# A nanobody against a Corynebacterium FHA domain-containing protein

The target was an FHA domain-containing protein from Corynebacterium.

Target sequence: MRATVEISSIDDVPEALRALTDREPSEWVALRAVDTTPGGKLRVYAGRLAGRHQPGPNGTLAAELRVAPGAQVTVWVESGHEHYVLAQSEGLRLDGTALERGQVGRIAAGHLAVTLRNTGEETGRALLFGRVS

Starting nanobody, numbered sequentially along the chain: QVQLQESGGGLVQAGGSLRLSCTYSGQTSSTDGFGWFRQAPGKERETVATIQWIYGYPQYADAVKGRFTISRDNAKDTVYLEMNSLKPEDTAVYYCASIRFDRDGVPEINWGQGTQVTVSS

A model of the two together, with the target as the first chain:
Amino acid sequence: MRATVEISSIDDVPEALRALTDREPSEWVALRAVDTTPGGKLRVYAGRLAGRHQPGPNGTLAAELRVAPGAQVTVWVESGHEHYVLAQSEGLRLDGTALERGQVGRIAAGHLAVTLRNTGEETGRALLFGRVS
Amino acid sequence: QVQLQESGGGLVQAGGSLRLSCTYSGQTSSTDGFGWFRQAPGKERETVATIQWIYGYPQYADAVKGRFTISRDNAKDTVYLEMNSLKPEDTAVYYCASIRFDRDGVPEINWGQGTQVTVSS
């Protein structure tokens, strides 16, 4: 079932998670688009995602995503975690819900993946956070 | 259509190890990945581990990290779950599944029949 996205603000993301973006990130990892076009890439500040692992508090995730213009990517996540996606560019949709730049989409635990679509003409930029809920 | 056949379940003592196997066949071209799930009596089915089809990236539930390993052997068309340091709370029916995301990102899950794992104290 498609996730329900609750629109919130950066202040609703736990400060301890937000601070994780100050860490040294992993190398970039390619993300395949839903179709055969180039999709995007991600890198991890803390936790495990897409075959990358950076040290951090147990049960946490912080990552940066880039999504090519017009692309949609599916990011496999830990289903026991709740997730927050901060849009840093225009034109992003999280699981079908539009996010304005600066908005946060919150997704409760229970989902195997999140899907980010970039409807804009510039590279989409977002932060992804996760924690045990 | 993907067909799944699970094996390897059984009775094992706490602290022991067990390897589950899931042989897949049929139309795999639209499969995005595989997973192991479990359901204890009276509880909801929960995700244990997943593995992506193309990149082979694994993901684990917090409760099994460091103890369980998911892997895939393309030569044998098989997905494995290596379970170490087993605990009584790992007792459940374990299900293999193939996972496909449609164009809207909605998962379609194709379940195996399940195999019982019982961990005695």
């Amino acid at each position: 079932m498609r996730a329900t996205v609750e629109i919130s603000s950066i202040d609703d993301v736990p400060e301890a998670l937000r601070a994780l973006t100050d860490r040294e990130p992993s190398e970039w990892v390619a993300l395949r688009a839903v179709d055969t076009t180039p999709g995007g890439k991600l890198r991890v500040y803390a936790g495990r995602l897409a075959g990358r692992h950076q040290p951090g508090p147990n049960g946490t995730l912080a990552a940066e995503l880039r999504v090519a213009p017009g692309a949609q990517v599916t990011v496999w996540v830990e289903s026991g975690h709740e997730h927050y996606v901060l849009a840093q560019s225009e034109g992003l949709r999280l699981d079908g819900t539009a996010l304005e730049r600066g908005q946060v989409g919150r997704i409760a635990a229970g989902h195997l993946a999140v899907t980010l679509r970039n409807t804009g003409e510039e590279t989409g930029r977002a932060l992804l956070f996760g924690r045990v809920s | 259509q993907v067909q799944l056949q699970e094996s390897g379940g059984g009775l094992v003592q706490a602290g022991g190890s067990l390897r589950l196997s899931c042989t897949y066949s049929g139309q795999t071209s639209s499969t995005d990945g595989f997973g192991w799930f479990r359901q204890a009596p009276g509880k909801e089915r929960e995700t244990v581990a997943t593995i992506q089809w193309i990149y082979g990236y694994p993901q684990y539930a917090d409760a099994v990290k460091g103890r369980f390993t998911i892997s895939r052997d393309n030569a044998k068309d098989t997905v494995y779950l290596e379970m170490n340091s087993l605990k009584p709370e790992d007792t459940a029916v374990y299900y293999c599944a193939s996972i496909r995301f449609d164009r809207d990102g909605v998962p379609e899950i194709n379940w195996g029949q399940g195999t019982q794992v019982t961990v005695s104290s």

Every structure here was modeled, and every binding outcome was predicted from those models rather than measured.

## The CDR2 loop

Let's begin with trial 1, which changed the binder's tyrosine 55 to proline and was predicted to strengthen binding. Tyr55 had rested against the target's Arg32, whereas proline made no lasting contact. Elsewhere, the binder's Ile54 eased away from Arg32 and its Ala61 lost a backbone hydrogen bond to the target's Glu78, which gained a salt bridge with the binder's Lys65. Perhaps proline's rigid ring helped the loop settle differently. This became the best design so far.

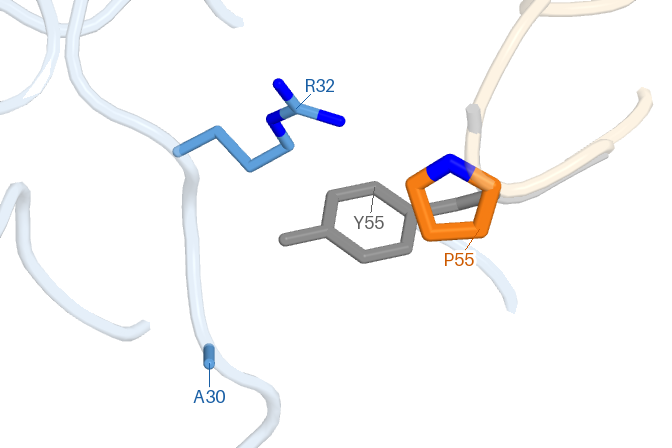
Tyrosine 55 to proline near the target's Ala30 and Arg32, with the old side chain gray, the new one orange and target residues blue. These views use one predicted model apiece and draw its polar contacts as dashes; some don't hold up in repeat predictions, and the text doesn't count them.

Trial 2, glutamine 59 to phenylalanine, was predicted to be tolerated, without a gain. Glutamine had touched the target's Val77, and the ring added Leu49, Trp76 and Glu78. However, the binder's Asp104 lost a backbone hydrogen bond to the target's Arg2, possibly offsetting the broader packing. We kept glutamine.

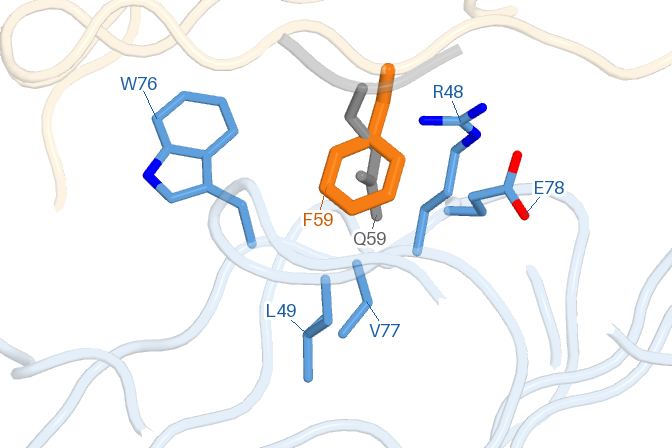
Glutamine 59 to phenylalanine, beside the target's Leu49, Trp76, Val77 and Glu78.

## Around the target's arginines

Trial 3 combined isoleucine 54 to glutamate, in CDR2, with aspartate 104 to glycine, in CDR3. The pair was predicted to be advantageous. Position 54 only grazed the target's Arg32, before and after, while position 104 gave up a salt bridge and a backbone hydrogen bond to the target's Arg2. Those contacts did not explain the gain, and neither substitution could be credited alone. Both were carried forward.

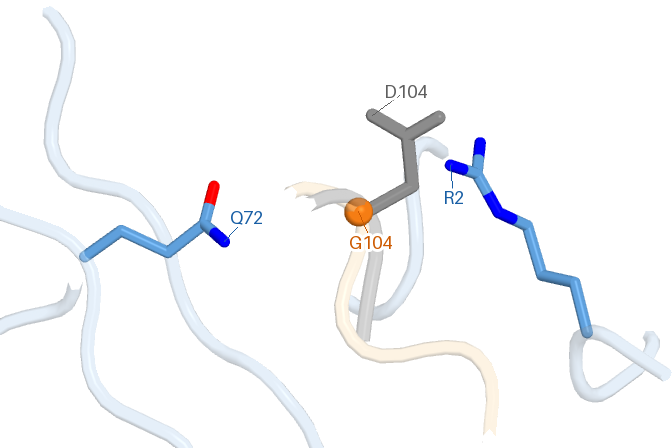
Aspartate 104 to glycine, near the target's Arg2 and Gln72.

In trial 4, glycine 104 to serine left predicted binding essentially unchanged. Glycine had merely brushed the target's Arg2, Gln72 and Thr115. Serine hydrogen-bonded to Arg2 through both backbone and side chain, yet brought no advantage, so glycine stayed.

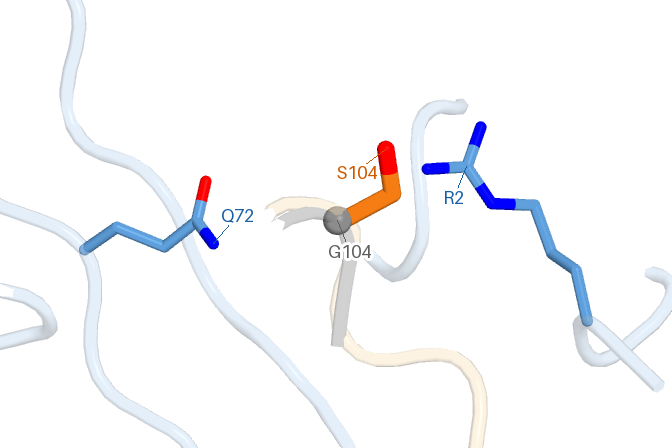
Glycine 104 to serine, near the target's Arg2 and Gln72.

Trial 5 changed glycine 104 to leucine, which was also predicted to be neutral and was not kept. Leucine leaned against the target's Arg2 and made the backbone hydrogen bond. Apparently neither polar nor greasy contact was worth much here.

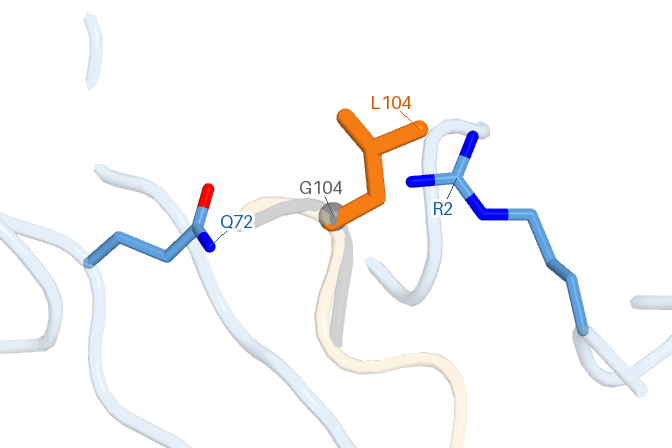
Glycine 104 to leucine, near the target's Arg2 and Gln72.

## CDR2 beside the target's Trp76 to Glu78

Trial 6 paired glutamate 54 to glutamine with glutamine 59 to aspartate, and was predicted to weaken binding greatly. Position 54 lost its faint touch on the target's Arg32. Position 59 traded packing against the target's Val77 for a negative charge close to Glu78. Repulsion was a plausible cause, though the pairing prevented us from isolating it.

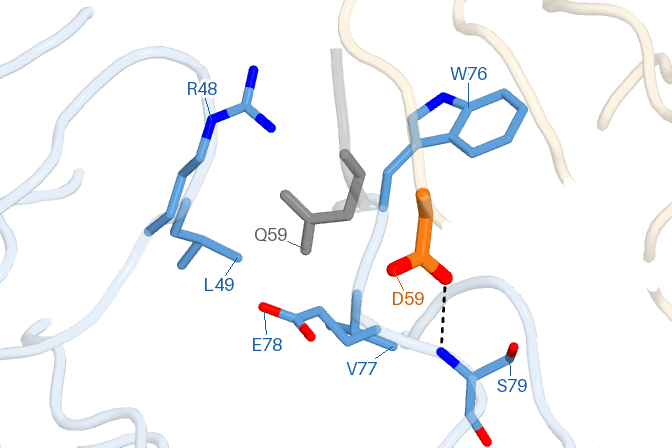
Glutamine 59 to aspartate, beside the target's Trp76, Val77, Glu78 and Ser79.

Glutamine 59 to tyrosine, in trial 7, was predicted to be damaging. Tyrosine kept the contact with the target's Val77, added Trp76, and hydrogen-bonded to the backbone of Ala50 and Trp76. Since phenylalanine had been tolerated, the hydroxyl may have cost more in lost hydration or awkward positioning than its bonds repaid. The trial 3 design remained the best so far.

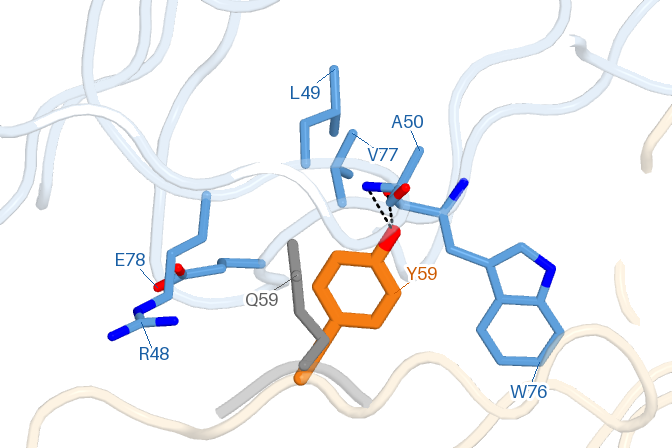
Glutamine 59 to tyrosine, beside the target's Ala50, Trp76 and Val77.

## CDR3 and the neighboring loops

Trial 8 changed valine 106 to tryptophan and proline 107 to tryptophan, both in CDR3. Predicted binding weakened sharply. Position 106 kept the target's Arg2 but lost Met1. Position 107, previously just skimming Met1, now formed a backbone hydrogen bond with it and lay against Met1, Arg2 and His111. The bulk, or the loss of proline's stiffness, may have outweighed those additions.

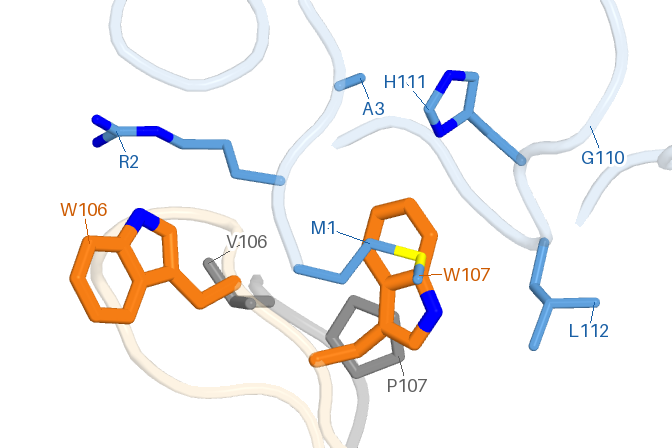
Valine 106 to tryptophan and proline 107 to tryptophan, near the target's Met1, Arg2 and His111.

Trial 9 brought together tyrosine 57 to leucine, in CDR2, and phenylalanine 101 to tyrosine, in CDR3, and was predicted to be very damaging. Leucine still met the target's Ala50 and Gly51 but no longer reached Val29. Tyr101 retained phenylalanine's contacts with the target's Thr74, Trp76 and Ala113. Elsewhere, the binder's Thr47 and Gly104 gained contacts, while its Val106 lost the target's Met1. The shorter reach at 57 or the added hydroxyl at 101 could have been responsible.

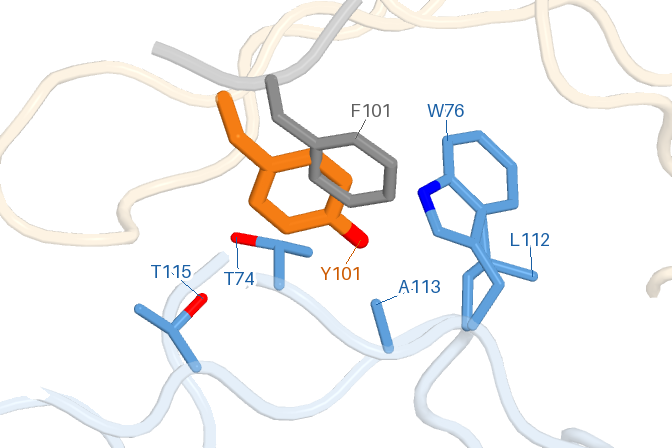
Phenylalanine 101 to tyrosine, against the target's Thr74, Trp76 and Ala113.

In trial 10, glycine 33 to tyrosine, in CDR1, came with glycine 104 to aspartate. They were predicted to weaken binding severely. The complex could not be modeled reliably, so the new contacts were unknown. Gly33 had sat at the edge of the target's Trp76, where a ring might not fit. Earlier designs had accommodated Asp104, which cast suspicion on Tyr33 without proving the case.

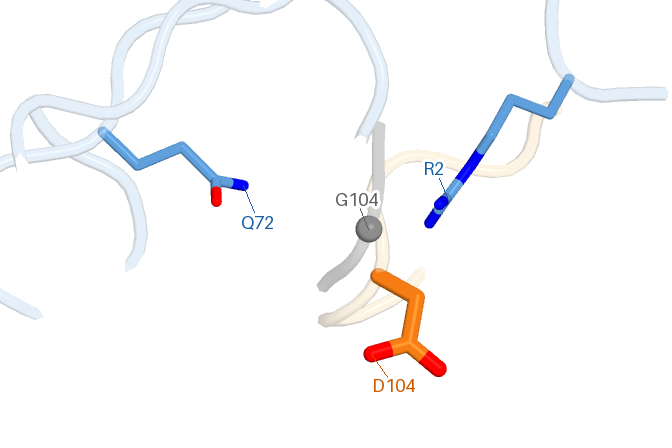
Glycine 104 to aspartate near the target's Arg2 and Gln72, with the variant laid onto the earlier design's pose.

Trial 11 made one substitution, isoleucine 99 to lysine, and it was predicted to be highly damaging. Isoleucine had nestled against the target's Trp76 and Leu112, whereas the lysine variant gave no trustworthy binding arrangement. Most likely this hydrophobic patch could not accommodate a charge.

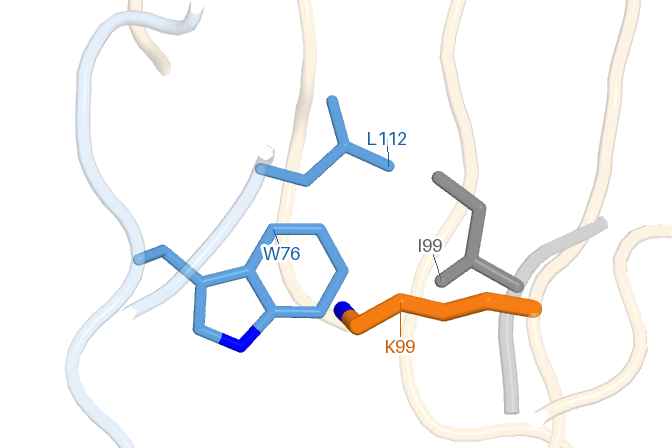
Isoleucine 99 to lysine near the target's Trp76 and Leu112, with the variant laid onto the earlier design's pose.

Glycine 105 to glutamine, trial 12, was predicted to weaken binding. Glycine had lain lightly against the target's Gln72, Thr74 and Thr115, and glutamine held no persistent contact. The loop may have needed glycine's small size or backbone freedom. None of these substitutions displaced the best design so far.

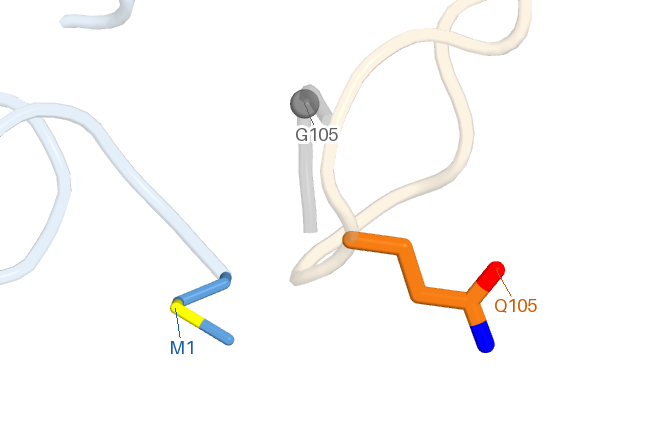
Glycine 105 to glutamine near the target's Met1, with the old binder laid onto the new pose.

## Across CDR2 and CDR3

Trial 13 shortened glutamate 54 to aspartate, which was predicted to be tolerated but no better. Both acids made only glancing contact with the target's Arg32, so their length probably mattered little. Glutamate stayed.

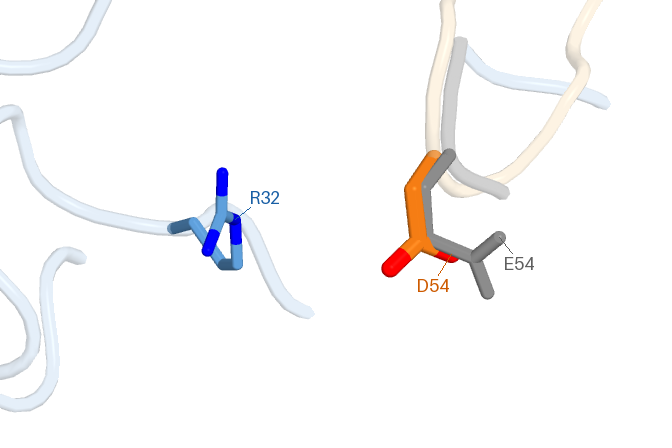
Glutamate 54 to aspartate, near the target's Arg32.

Trial 14 changed glutamine 59 to leucine and was predicted to strengthen binding. Where glutamine had touched the target's Val77, leucine fitted against Arg48, Trp76, Val77 and Glu78. Even charged residues offer hydrocarbon stretches to pack against. Recall that phenylalanine was neutral and tyrosine unfavorable: the site seemed to prefer a nonpolar side chain of moderate size. This became the best design so far.

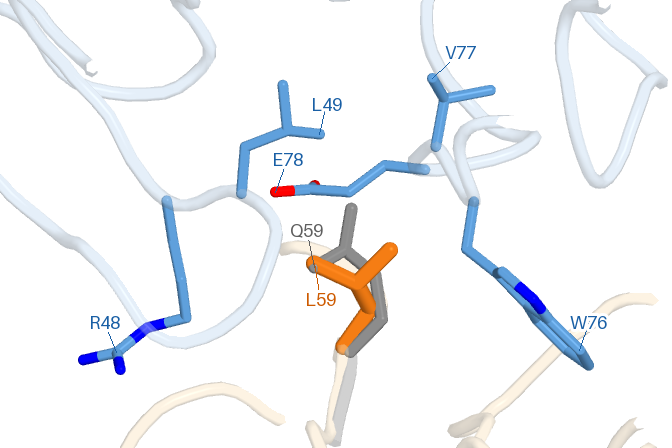
Glutamine 59 to leucine, beside the target's Arg48, Trp76, Val77 and Glu78.

For trial 15, we had isoleucine 51 to proline with glycine 105 to valine, and a large predicted loss of binding. Ile51 had only skirted the target's Trp76, and Gly105 its Gln72, Thr74 and Thr115. No dependable model of the complex emerged. Proline might have distorted the base of CDR2, or valine crowded CDR3.

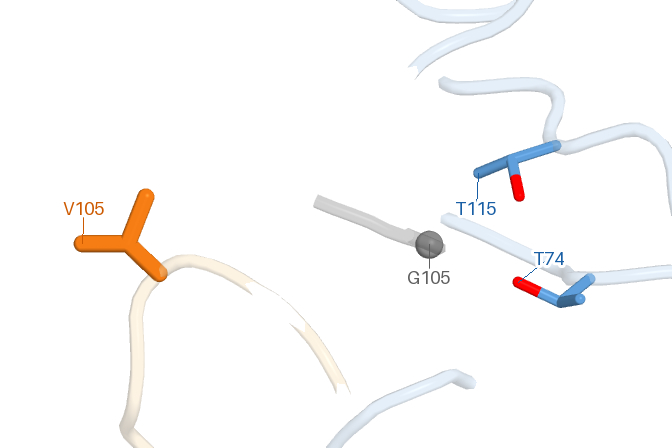
Glycine 105 to valine near the target's Thr74 and Thr115, with the variant laid onto the earlier design's pose.

Trial 16 returned leucine 59 to glutamine and changed glycine 105 to lysine. Together they were predicted to weaken binding markedly. Glutamine hydrogen-bonded to the backbone of the target's Trp76 but lost leucine's packing against that residue and Arg48. Lys105 left glycine's neighbors and just grazed the target's Arg2. The binder's Arg103 also lost its backbone hydrogen bond to the target's Gln72, while its Gly104 gained one to Arg2. Given trials 12 and 14, both substitutions probably contributed.

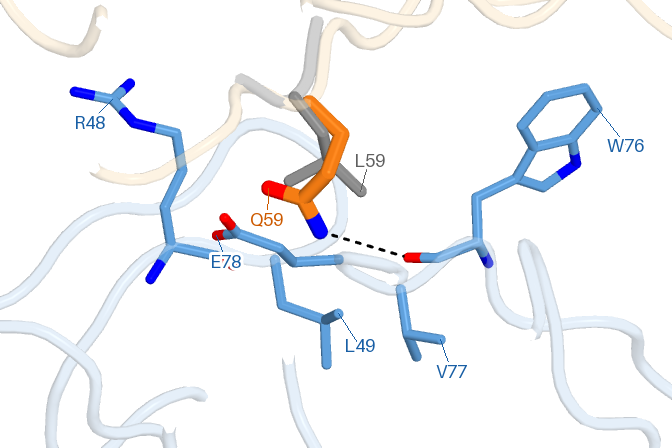
Leucine 59 to glutamine, beside the target's Arg48, Trp76, Val77 and Glu78.

In trial 17, proline 58 to serine was predicted to make little difference. Proline had no regular target partner, and serine scarcely reached the target's Arg48, consistent with a peripheral position. Proline was retained.

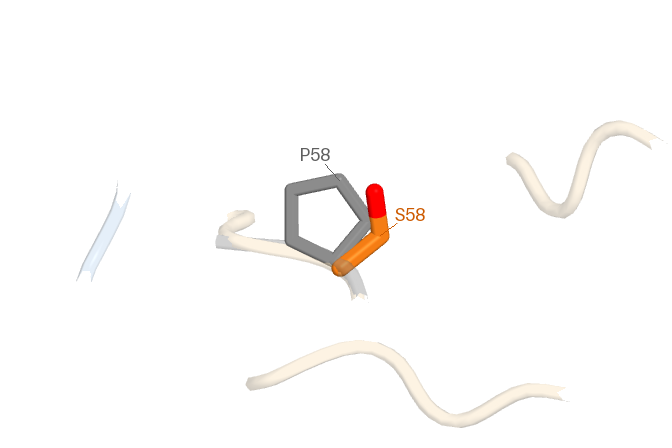
Proline 58 to serine, with no target residue close enough to be drawn.

Trial 18, glycine 104 to phenylalanine, was predicted to be tolerated, with no improvement. The ring replaced glycine's light contacts with packing against the target's Arg2. As with serine and leucine, engaging that arginine seemed to add little, and glycine stayed.

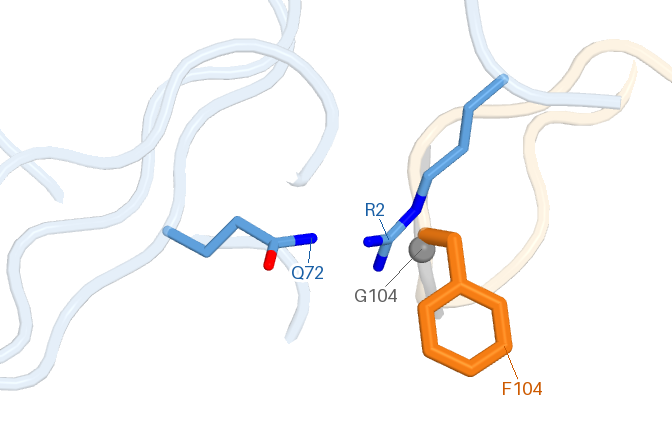
Glycine 104 to phenylalanine, near the target's Arg2 and Gln72.

## The whole interface

The best design overall came from trial 14 and carried Glu54, Pro55, Leu59 and Gly104. It was predicted to bind far better than the starting nanobody, with a confidently modeled interface.

Its sequence: QVQLQESGGGLVQAGGSLRLSCTYSGQTSSTDGFGWFRQAPGKERETVATIQWEPGYPLYADAVKGRFTISRDNAKDTVYLEMNSLKPEDTAVYYCASIRFDRGGVPEINWGQGTQVTVSS

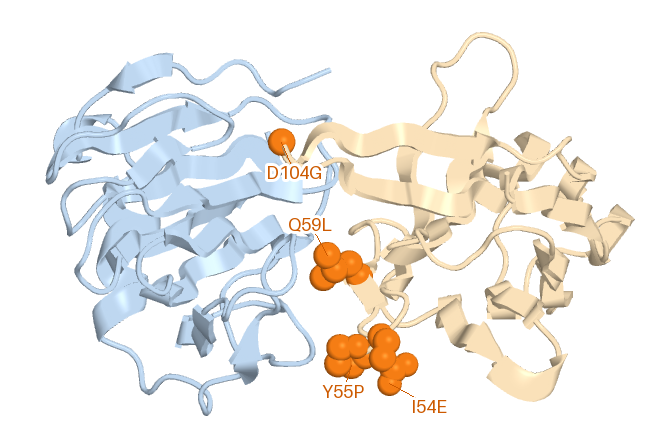
The whole final complex, with the target pale blue, the binder pale orange and side chains that differ from the start as orange spheres.

So what did this target want? The predictions favored mostly nonpolar cover around its Trp76 and Leu112: aliphatic side chains at binder positions 59 and 99, with Phe101 and the framework's Phe37 alongside. The binder's Tyr57 reached the target's Val29, Ala50 and Gly51, and its Val106 met Met1 and Arg2, although these and Phe101 were only changed in pairs.

Polar contacts, never tested directly, completed the model. The binder's Thr47, Asp62 and Arg103 hydrogen-bonded to the target's Ser79, His81 and Gln72, respectively, and its Lys65 formed a salt bridge with Glu78.

Within the binder's loops, the predictions favored proline over tyrosine at 55 and glycine at 105, while 104 accepted varied side chains. They argued against lysine at 99 and tyrosine at 59 and, less certainly, against an acid at 59, proline at 51, or bulk at 33, 106 and 107. Above all, they favored a well-fitting side chain over one that simply added contacts.